A binder to this site on a bacterial HTH hxlR-type domain-containing protein faced a largely polar surface. Acidic and basic side chains were spread over helices and an N-terminal loop, with little hydrophobic material between them. Such groups are well solvated, so a partner that covers them has to replace the interactions they give up with water.

The target sequence: MKEAVKCSLESVLQMIAGKWKMIIIWHLGSGKKRYGELKKLIPNVNEKMLISSLRELEADMLIVRKAYTNIPPKVEYSLSRQGKSLSPLICALNTWGKKHL

The starting nanobody (VHH): EVQLLESGGGEVQPGGSLRLSCAASGFTFSSNNLHWYRQAPGKQREWVSTINTDGRAGYASSVKGRFTISRDNAKNTLYLQMSSLRAEDTAVYYCAKRSGLGVKPGSGYYWGQGTLVTVKP

Predicted starting complex, target first:
Amino acid sequence: MKEAVKCSLESVLQMIAGKWKMIIIWHLGSGKKRYGELKKLIPNVNEKMLISSLRELEADMLIVRKAYTNIPPKVEYSLSRQGKSLSPLICALNTWGKKHL
Amino acid sequence: EVQLLESGGGEVQPGGSLRLSCAASGFTFSSNNLHWYRQAPGKQREWVSTINTDGRAGYASSVKGRFTISRDNAKNTLYLQMSSLRAEDTAVYYCAKRSGLGVKPGSGYYWGQGTLVTVKP
């Protein structure tokens, strides 16, 4: 009866739930991207939602934000090792959706 | 009720050290990722560090190598060891956890009241 309240799926959903987080992870699967590149790849996301989703993904250690000191500043996003491990799961969800939706 | 209570803030000289604590209650501590955020005067609250349930830690680039997050699941306490403190680290530091499933980004955290860290020149 230790932790009878919570399973691993609930913890996973706390990290990736929401309209845009899995879509962001999917697009970063092909390599690091700047903010503008992500915005072009996800044209229907509003900028506040993209920014907040990126901040939460970084705080959950699923992506890495790298800021360079260049002028103008360059900021890149990439998957962390943990974020990369989600790619097969996202692919499986897409396959399931094709079959059942 | 979820409660998060930060302590350990104070005044310190540049290069000094402080250890912040966050006492937590009202939820299963060991099953939750935990976060430190900070807010300097006139600025937006910014992410500092996260420790997940298996003890892996992540840090904002501005604090990496200087700050260490840790947790004690037996005491329901989150810590932030701060070293090599700089004037730009002056801020109110907040302990945080997510508020639940399906909560929208940015608005879905429980926050403590914060503890002030001042790095005086």

Residues are numbered sequentially along each chain, not by an antibody scheme. All structures were computed, and each mutation's effect was inferred from the predicted interface rather than measured.

In the starting model, Ser30 and Ser31 of the binder's CDR1 hydrogen-bonded to target Glu3. Framework Trp47 lay against target Glu58 and Ala59. In CDR2, Thr50 hydrogen-bonded to the backbone of target Ala59 and, with Asn52, rested on target Met61. In CDR3, Arg98 formed salt bridges with target Glu56 and Asp60, while Leu101 covered target Glu10, Leu13 and Gln14.

## Round 1: G58K

The CDR2 mutation G58K was predicted to impair binding severely, so the starting design remained the current lead. Binder Gly58 had only grazed target Met61, and the lysine variant could not be placed reliably on the target. There may have been no room for a long side chain here, or the loop may have needed glycine's backbone freedom.

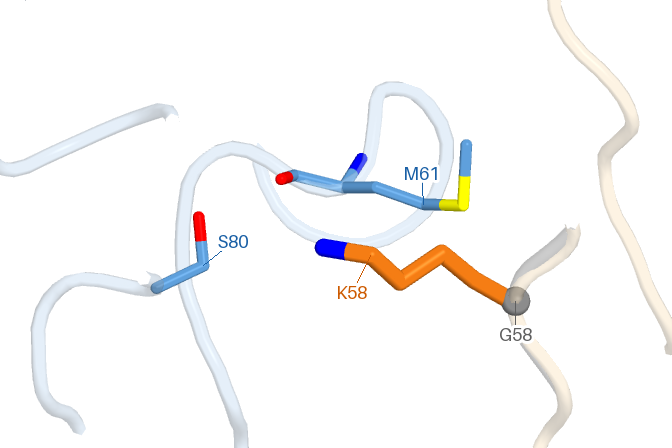
G58K laid onto the earlier pose near target Met61 and Ser80, with the old residue in gray, the new one in orange and target residues in blue. Only one of the repeated predictions is pictured each time, with dashes for its possible hydrogen bonds; the description keeps to bonds found in a majority of the models.

## Round 2: S31N and G106Y

Pairing S31N in CDR1 with G106Y in CDR3 left predicted affinity about the same, and neither was kept. Binder Ser31 had hydrogen-bonded to target Glu3, whereas Asn31 just brushed target Lys6. Binder position 106 made no consistent contact as either glycine or tyrosine.

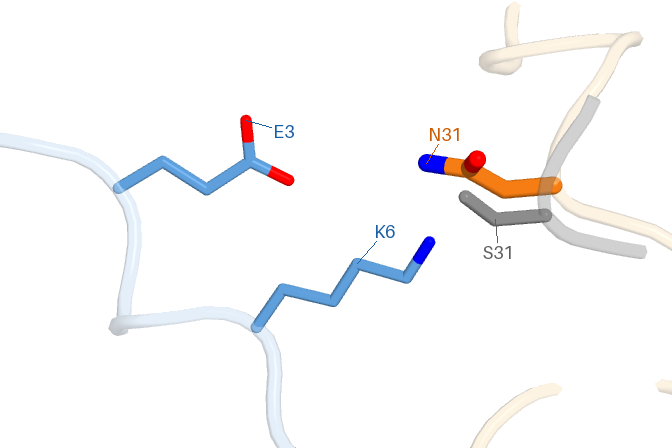
S31N with target Glu3 and Lys6.

## Round 3: S31N

On its own, S31N was expected neither to help nor to hurt, and the current lead stood. The longer amide gave up the hydrogen bond to target Glu3 and settled against target Lys6. Either the two contacts were of similar worth or neither mattered much.

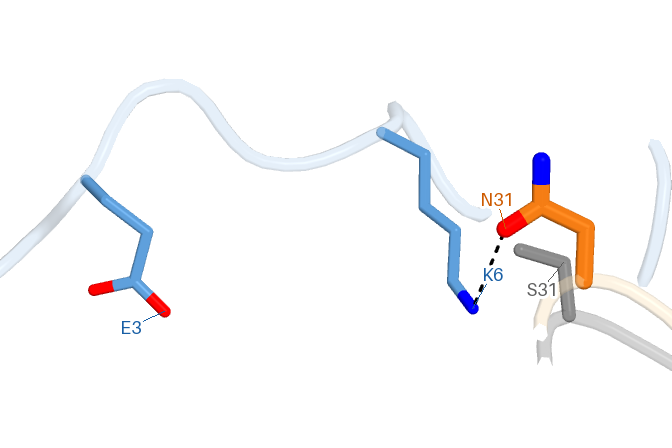
The single mutation S31N beside target Glu3 and Lys6.

## Round 4: N32D and R98N

Together, N32D in CDR1 and R98N in CDR3 were predicted to destabilize the complex greatly, and both were dropped. Binder Asn32 had made only glancing contact with target Lys6. Binder Arg98, although near the like-charged target Lys21, had paired with target Glu56 and Asp60, leaned on target Gln14 and hydrogen-bonded to its backbone.

The variant had no dependable pose. Losing arginine's reach and charge was the likelier cause, but the two mutations were not separated.

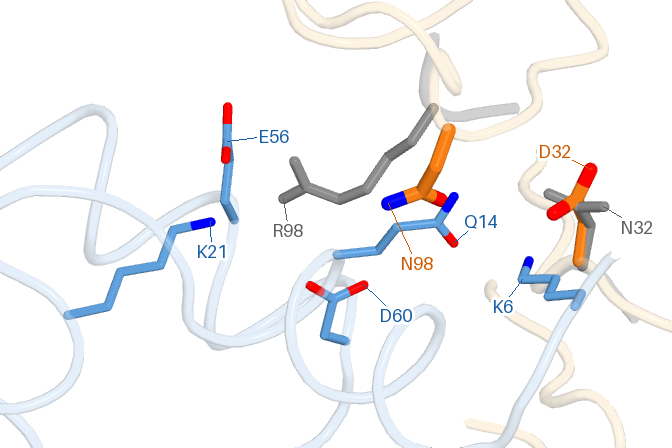
R98N and N32D laid onto the earlier pose, with target Lys6, Gln14, Lys21, Glu56 and Asp60.

## Round 5: G100R

G100R in CDR3 was expected to enhance affinity, and the variant became the current lead. Binder Gly100 had scarcely reached target Gln14. Arg100 formed a salt bridge with target Glu10, lay along both Glu10 and target Glu3, and hydrogen-bonded to Glu3 through its own backbone. A long cationic side chain plausibly suited this pair of acids.

The pose also shifted, adding a main-chain hydrogen bond between binder Glu1 and target Met1 and a salt bridge between binder Lys97 and target Glu3.

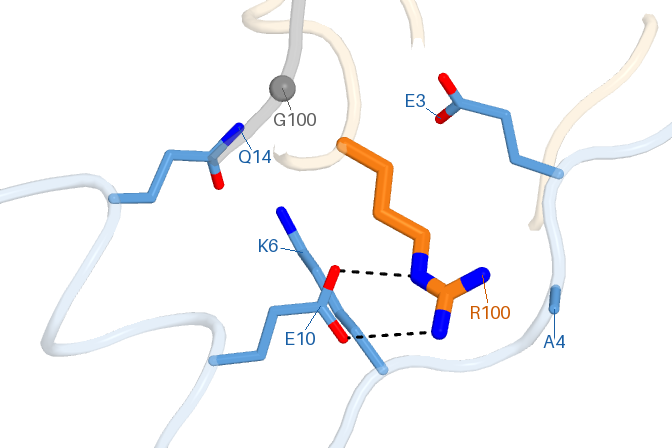
G100R among target Glu3, Ala4, Lys6, Glu10 and Gln14.

## Round 6: S107N

With S107N in CDR3, the nanobody was predicted to bind more tightly, and the mutation joined G100R in the current lead. Binder Ser107 had no lasting contact, whereas Asn107 hydrogen-bonded to target Glu56. The amide probably carried a donor just far enough to meet that acid.

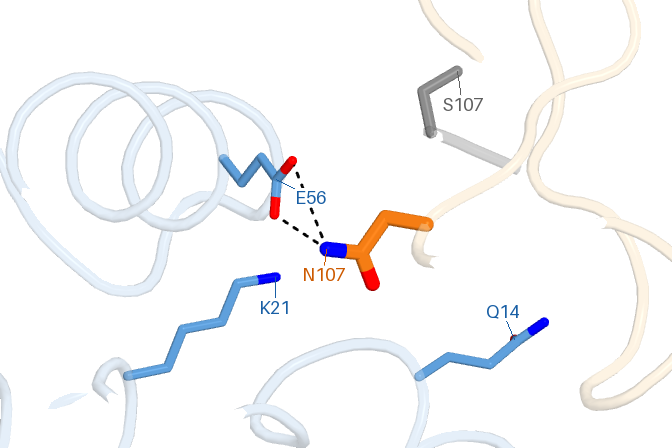
S107N with target Gln14, Lys21 and Glu56.

## Round 7: N107D

N107D, at the same position, was expected to reduce affinity, so asparagine stayed. Aspartate is similar in shape, but its charged side chain cannot donate a hydrogen bond and may have been repelled by target Glu56. That bond disappeared, as did the contacts of binder Val2 with target Glu3 and of binder Leu101 with target Glu10.

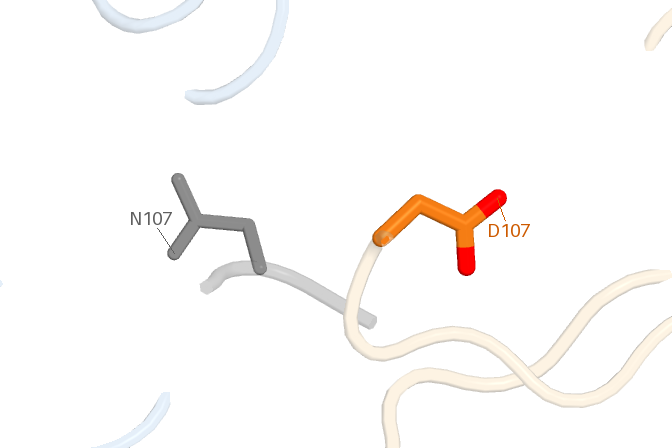
N107D, with the old binder laid onto the new pose.

## Round 8: Y110R

The CDR3 mutation Y110R made no appreciable difference to predicted binding and was not retained. Binder Tyr110 had skimmed target Glu3, and Arg110 found no stable partner. Extra positive charge apparently offered little unless it was positioned against an acid.

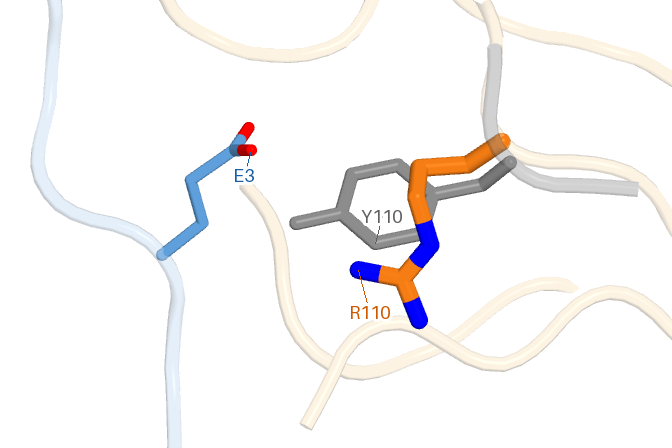
Y110R with target Glu3.

## Round 9: N32M

N32M in CDR1 was predicted to impair binding and was set aside. Binder Asn32 had sat at the fringe of target Glu3 and Lys6, and methionine engaged neither. Target Glu3 also lost its packing with binder Val2, its main-chain hydrogen bond with binder Gly26 and its salt bridge with binder Lys97. The small polar residue may have supported this arrangement indirectly.

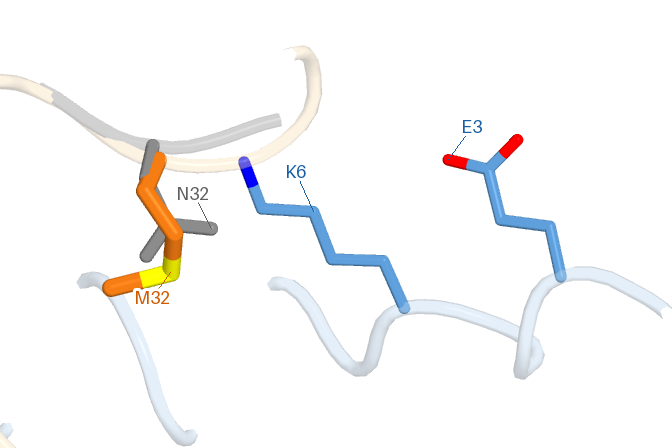
N32M near target Glu3 and Lys6.

## Round 10: R98N and Y109Q

A variant carrying R98N and Y109Q, both in CDR3, was predicted to bind far more weakly, leaving the current lead in place. Binder Arg98 had held a salt bridge to target Asp60 and its contacts with target Gln14, while binder Tyr109 had only brushed Asp60. No trustworthy pose emerged. Sharing R98N with round 4 strengthened the suspicion that the arginine mattered, although it was never mutated alone.

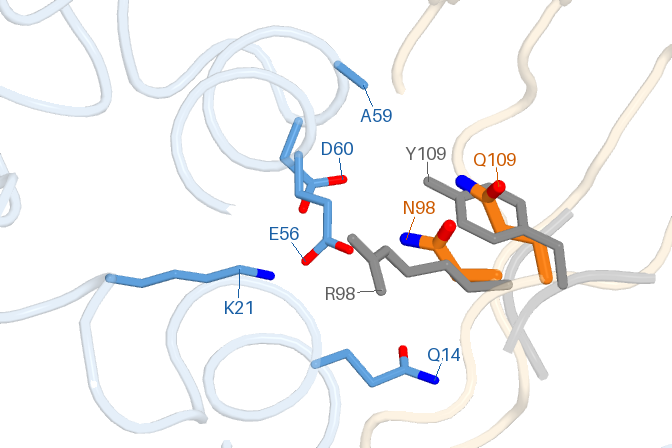
R98N and Y109Q laid onto the earlier pose, with target Gln14, Lys21, Glu56, Ala59 and Asp60.

## Round 11: K97H and L101T

The CDR3 pair K97H and L101T was expected to hurt substantially and was discarded. Binder Lys97 had formed a salt bridge with target Glu3. Binder Leu101 had rested on target Glu10 and Gln14, with a hydrogen bond from its backbone to Glu10. Neither the mostly neutral histidine nor the small threonine kept hold of the target, and binder Val2, Gly26 and Arg100 also lost contacts with target Glu3. Either mutation could have been responsible.

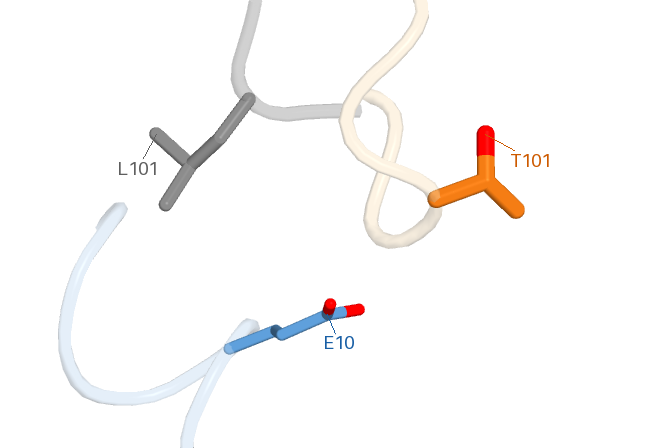
L101T and target Glu10, with the old binder laid onto the new pose.

## Round 12: R56Y and S99G

R56Y in CDR2 and S99G in CDR3 were together predicted to improve binding, and both entered the current lead. Binder Arg56 had hardly met target Met61, whereas Tyr56 packed against it, a commonly favorable pairing of aromatic ring and methionine. Binder Gly99 kept the backbone hydrogen bond that serine had made to target Gln14. The gain could have come from the ring, from an easier CDR3 conformation, or from both.

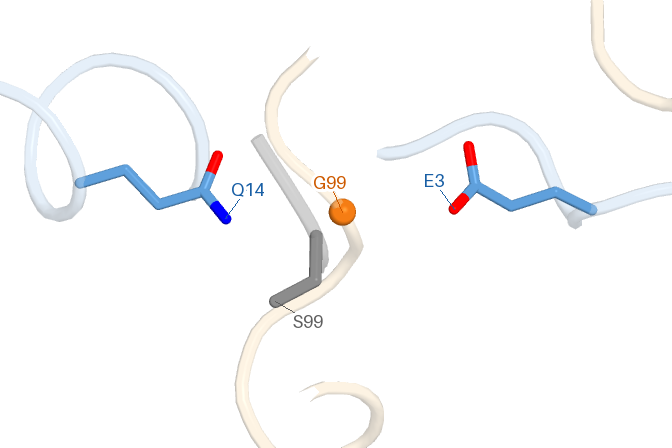
S99G with target Glu3 and Gln14.

## Round 13: G58R

G58R in CDR2 was expected to reduce affinity sharply, and glycine was retained. Binder Gly58 had still been in marginal contact with target Met61, and arginine, like lysine before it, left the pose undetermined. Both replacements were long and cationic, so crowding, charge and the loss of glycine's flexibility all remained possible explanations.

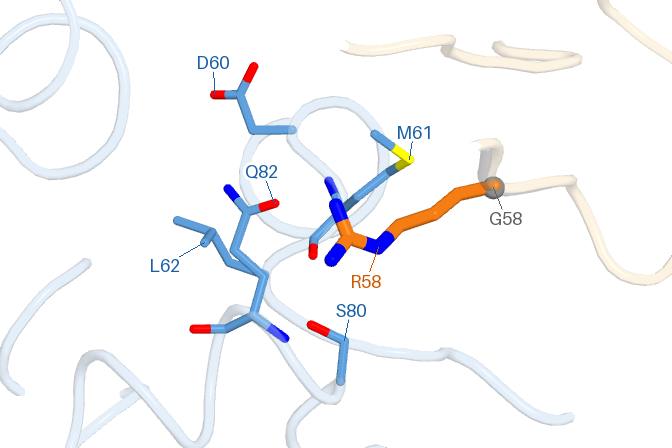
G58R laid onto the earlier pose, with target Asp60, Met61, Leu62, Ser80 and Gln82.

## Round 14: L101K

L101K in CDR3 was predicted to destabilize the complex markedly and was not adopted. Lysine kept none of leucine's contacts with target Glu10 and Gln14, and binder Val2, Gly26 and Lys97 lost their hold on target Glu3. Despite the nearby acid, this position seemed to call for nonpolar packing against the helix, a reading also consistent with the threonine variant in round 11.

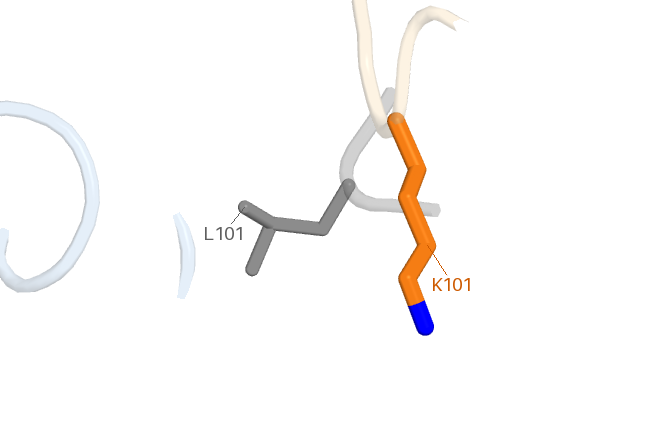
L101K, with the old binder laid onto the new pose.

## Round 15: R100G

The reversion R100G was expected to hurt greatly, so the current lead kept its arginine. Binder Arg100 had spanned target Glu3, Lys6 and Glu10 and formed a salt bridge with Glu10. Glycine offered only a backbone hydrogen bond to target Glu3, and binder Val2 no longer lay against that residue. This agreed with round 5 in pointing to the arginine side chain.

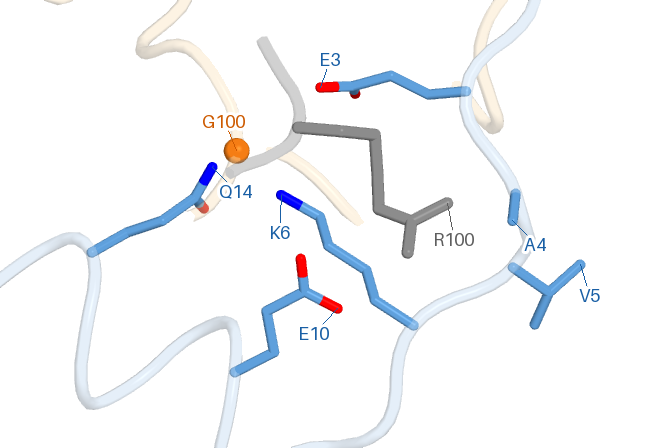
R100G with target Glu3, Lys6, Glu10 and Gln14.

## Round 16: R100P

With R100P, the nanobody was predicted to bind more weakly, and the current lead was unchanged. Proline forfeited the salt bridge to target Glu10 and only grazed target Gln14. Binder Leu101 gained packing with target Leu13 but lost its backbone hydrogen bond to Glu10, and binder Val2 parted from target Glu3. The new leucine contact may partly explain why the penalty was milder than for glycine.

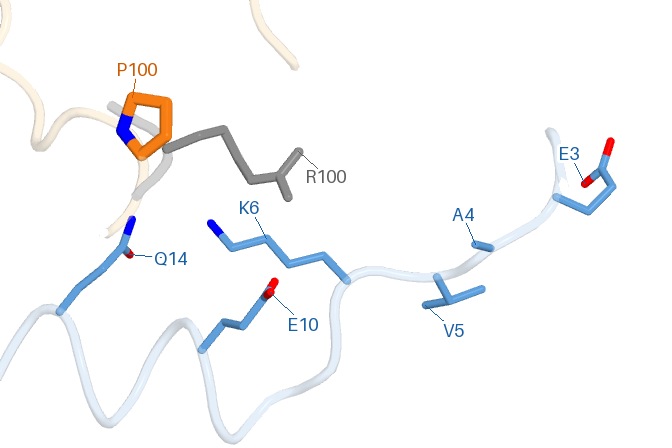
R100P with target Glu3, Lys6, Glu10 and Gln14.

## Round 17: N52Y and R100E

Combining N52Y in CDR2 with R100E in CDR3 was predicted to impair binding severely, and neither was carried forward. Binder Asn52 had lightly touched target Met61 and Gln82, and binder Arg100 had paired with target Glu10. The variant adopted a different pose, with Tyr52 against target Lys84. Its Glu100 formed a salt bridge with target Lys33, hydrogen-bonded to target Ser30 and rested on target Leu41.

Charge reversal beside target Glu10 plausibly disfavored the earlier pose, though the tyrosine may have contributed.

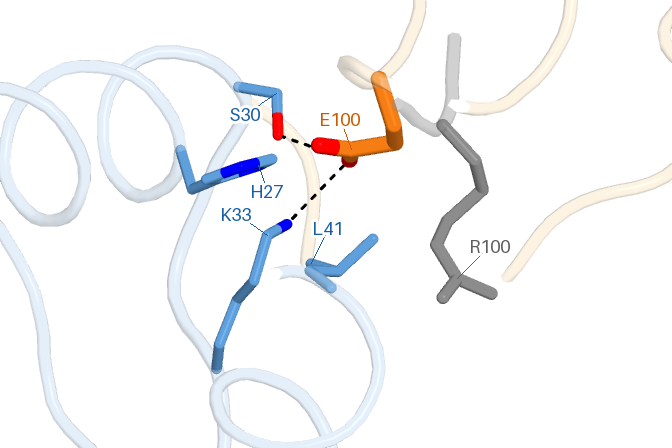
R100E with target His27, Ser30, Lys33 and Leu41, the old binder laid onto the new pose.

## Round 18: G99Y

G99Y in CDR3 was expected to reduce affinity considerably, and glycine stayed. Binder Tyr99 preserved the backbone hydrogen bond to target Gln14. However, binder Val2 lost target Glu3, and binder Leu101 traded its backbone hydrogen bond to target Glu10 for packing with target Leu13. Since both serine and glycine had been accommodated, the bulky ring probably disturbed the seating of the loop.

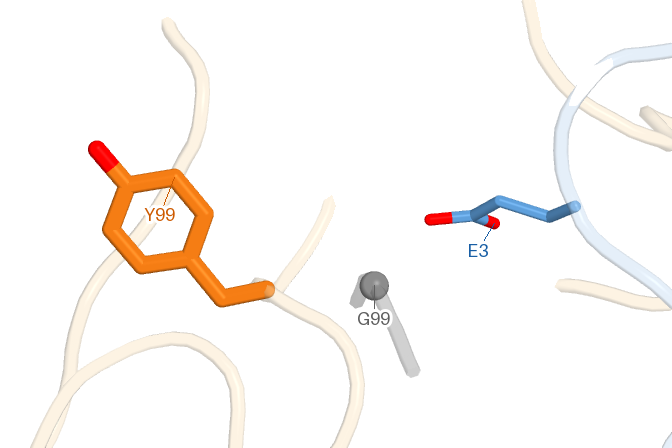
G99Y with target Glu3.

## What the predictions favored

The best design was the lead from round 12, which carried R56Y, S99G, G100R and S107N. It was predicted to bind far more tightly than the starting nanobody, although confidence in its modelled interface was only moderate.

Its sequence: EVQLLESGGGEVQPGGSLRLSCAASGFTFSSNNLHWYRQAPGKQREWVSTINTDGYAGYASSVKGRFTISRDNAKNTLYLQMSSLRAEDTAVYYCAKRGRLGVKPGNGYYWGQGTLVTVKP

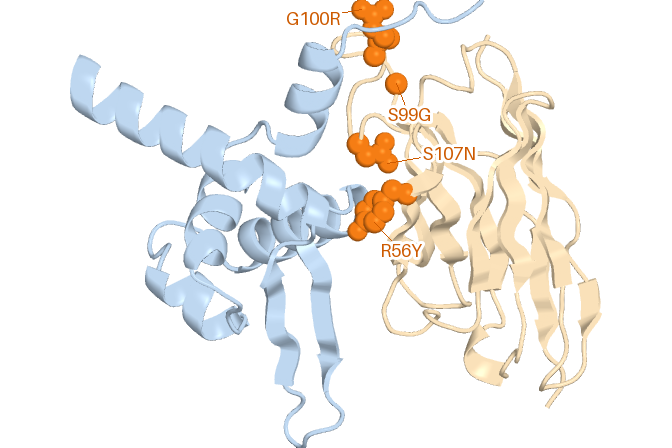
The whole final complex, with the target in pale blue, the binder in pale orange and the side chains that differ from the start as orange spheres.

The predictions favored a CDR3 that placed long cationic side chains against particular target acids: binder Lys97 at Glu3, Arg98 at Asp60 and Arg100 at Glu10. The evidence was firmest for Arg100, since the other two were only mutated in pairs. Alongside them, the models preferred a small residue at binder position 99 and a nonpolar leucine at 101, against target Glu10 and Gln14. Neutral asparagine was preferred at binder position 107, although its hydrogen bond to target Glu56 was not among the final contacts.

A second patch centered on target Ala59 and Met61, covered by binder Trp47, Thr50 and an aromatic Tyr56 whose benefit was never separated from that of Gly99. Binder Gln44 added a hydrogen bond to target Arg55. Binder Glu1, Val2 and Gly26 held the target's N-terminus, and contacts with target Glu3 were repeatedly lost in variants predicted to bind more weakly.

The predictions argued against long basic residues at binder position 58, methionine at 32, a bulky ring at 99, removal of the arginine at 100, lysine at 101 and aspartate at 107. Binder positions 31, 106 and 110 tolerated the replacements tried without gain. Added positive charge was favored only where the modelled side chain met an acidic partner.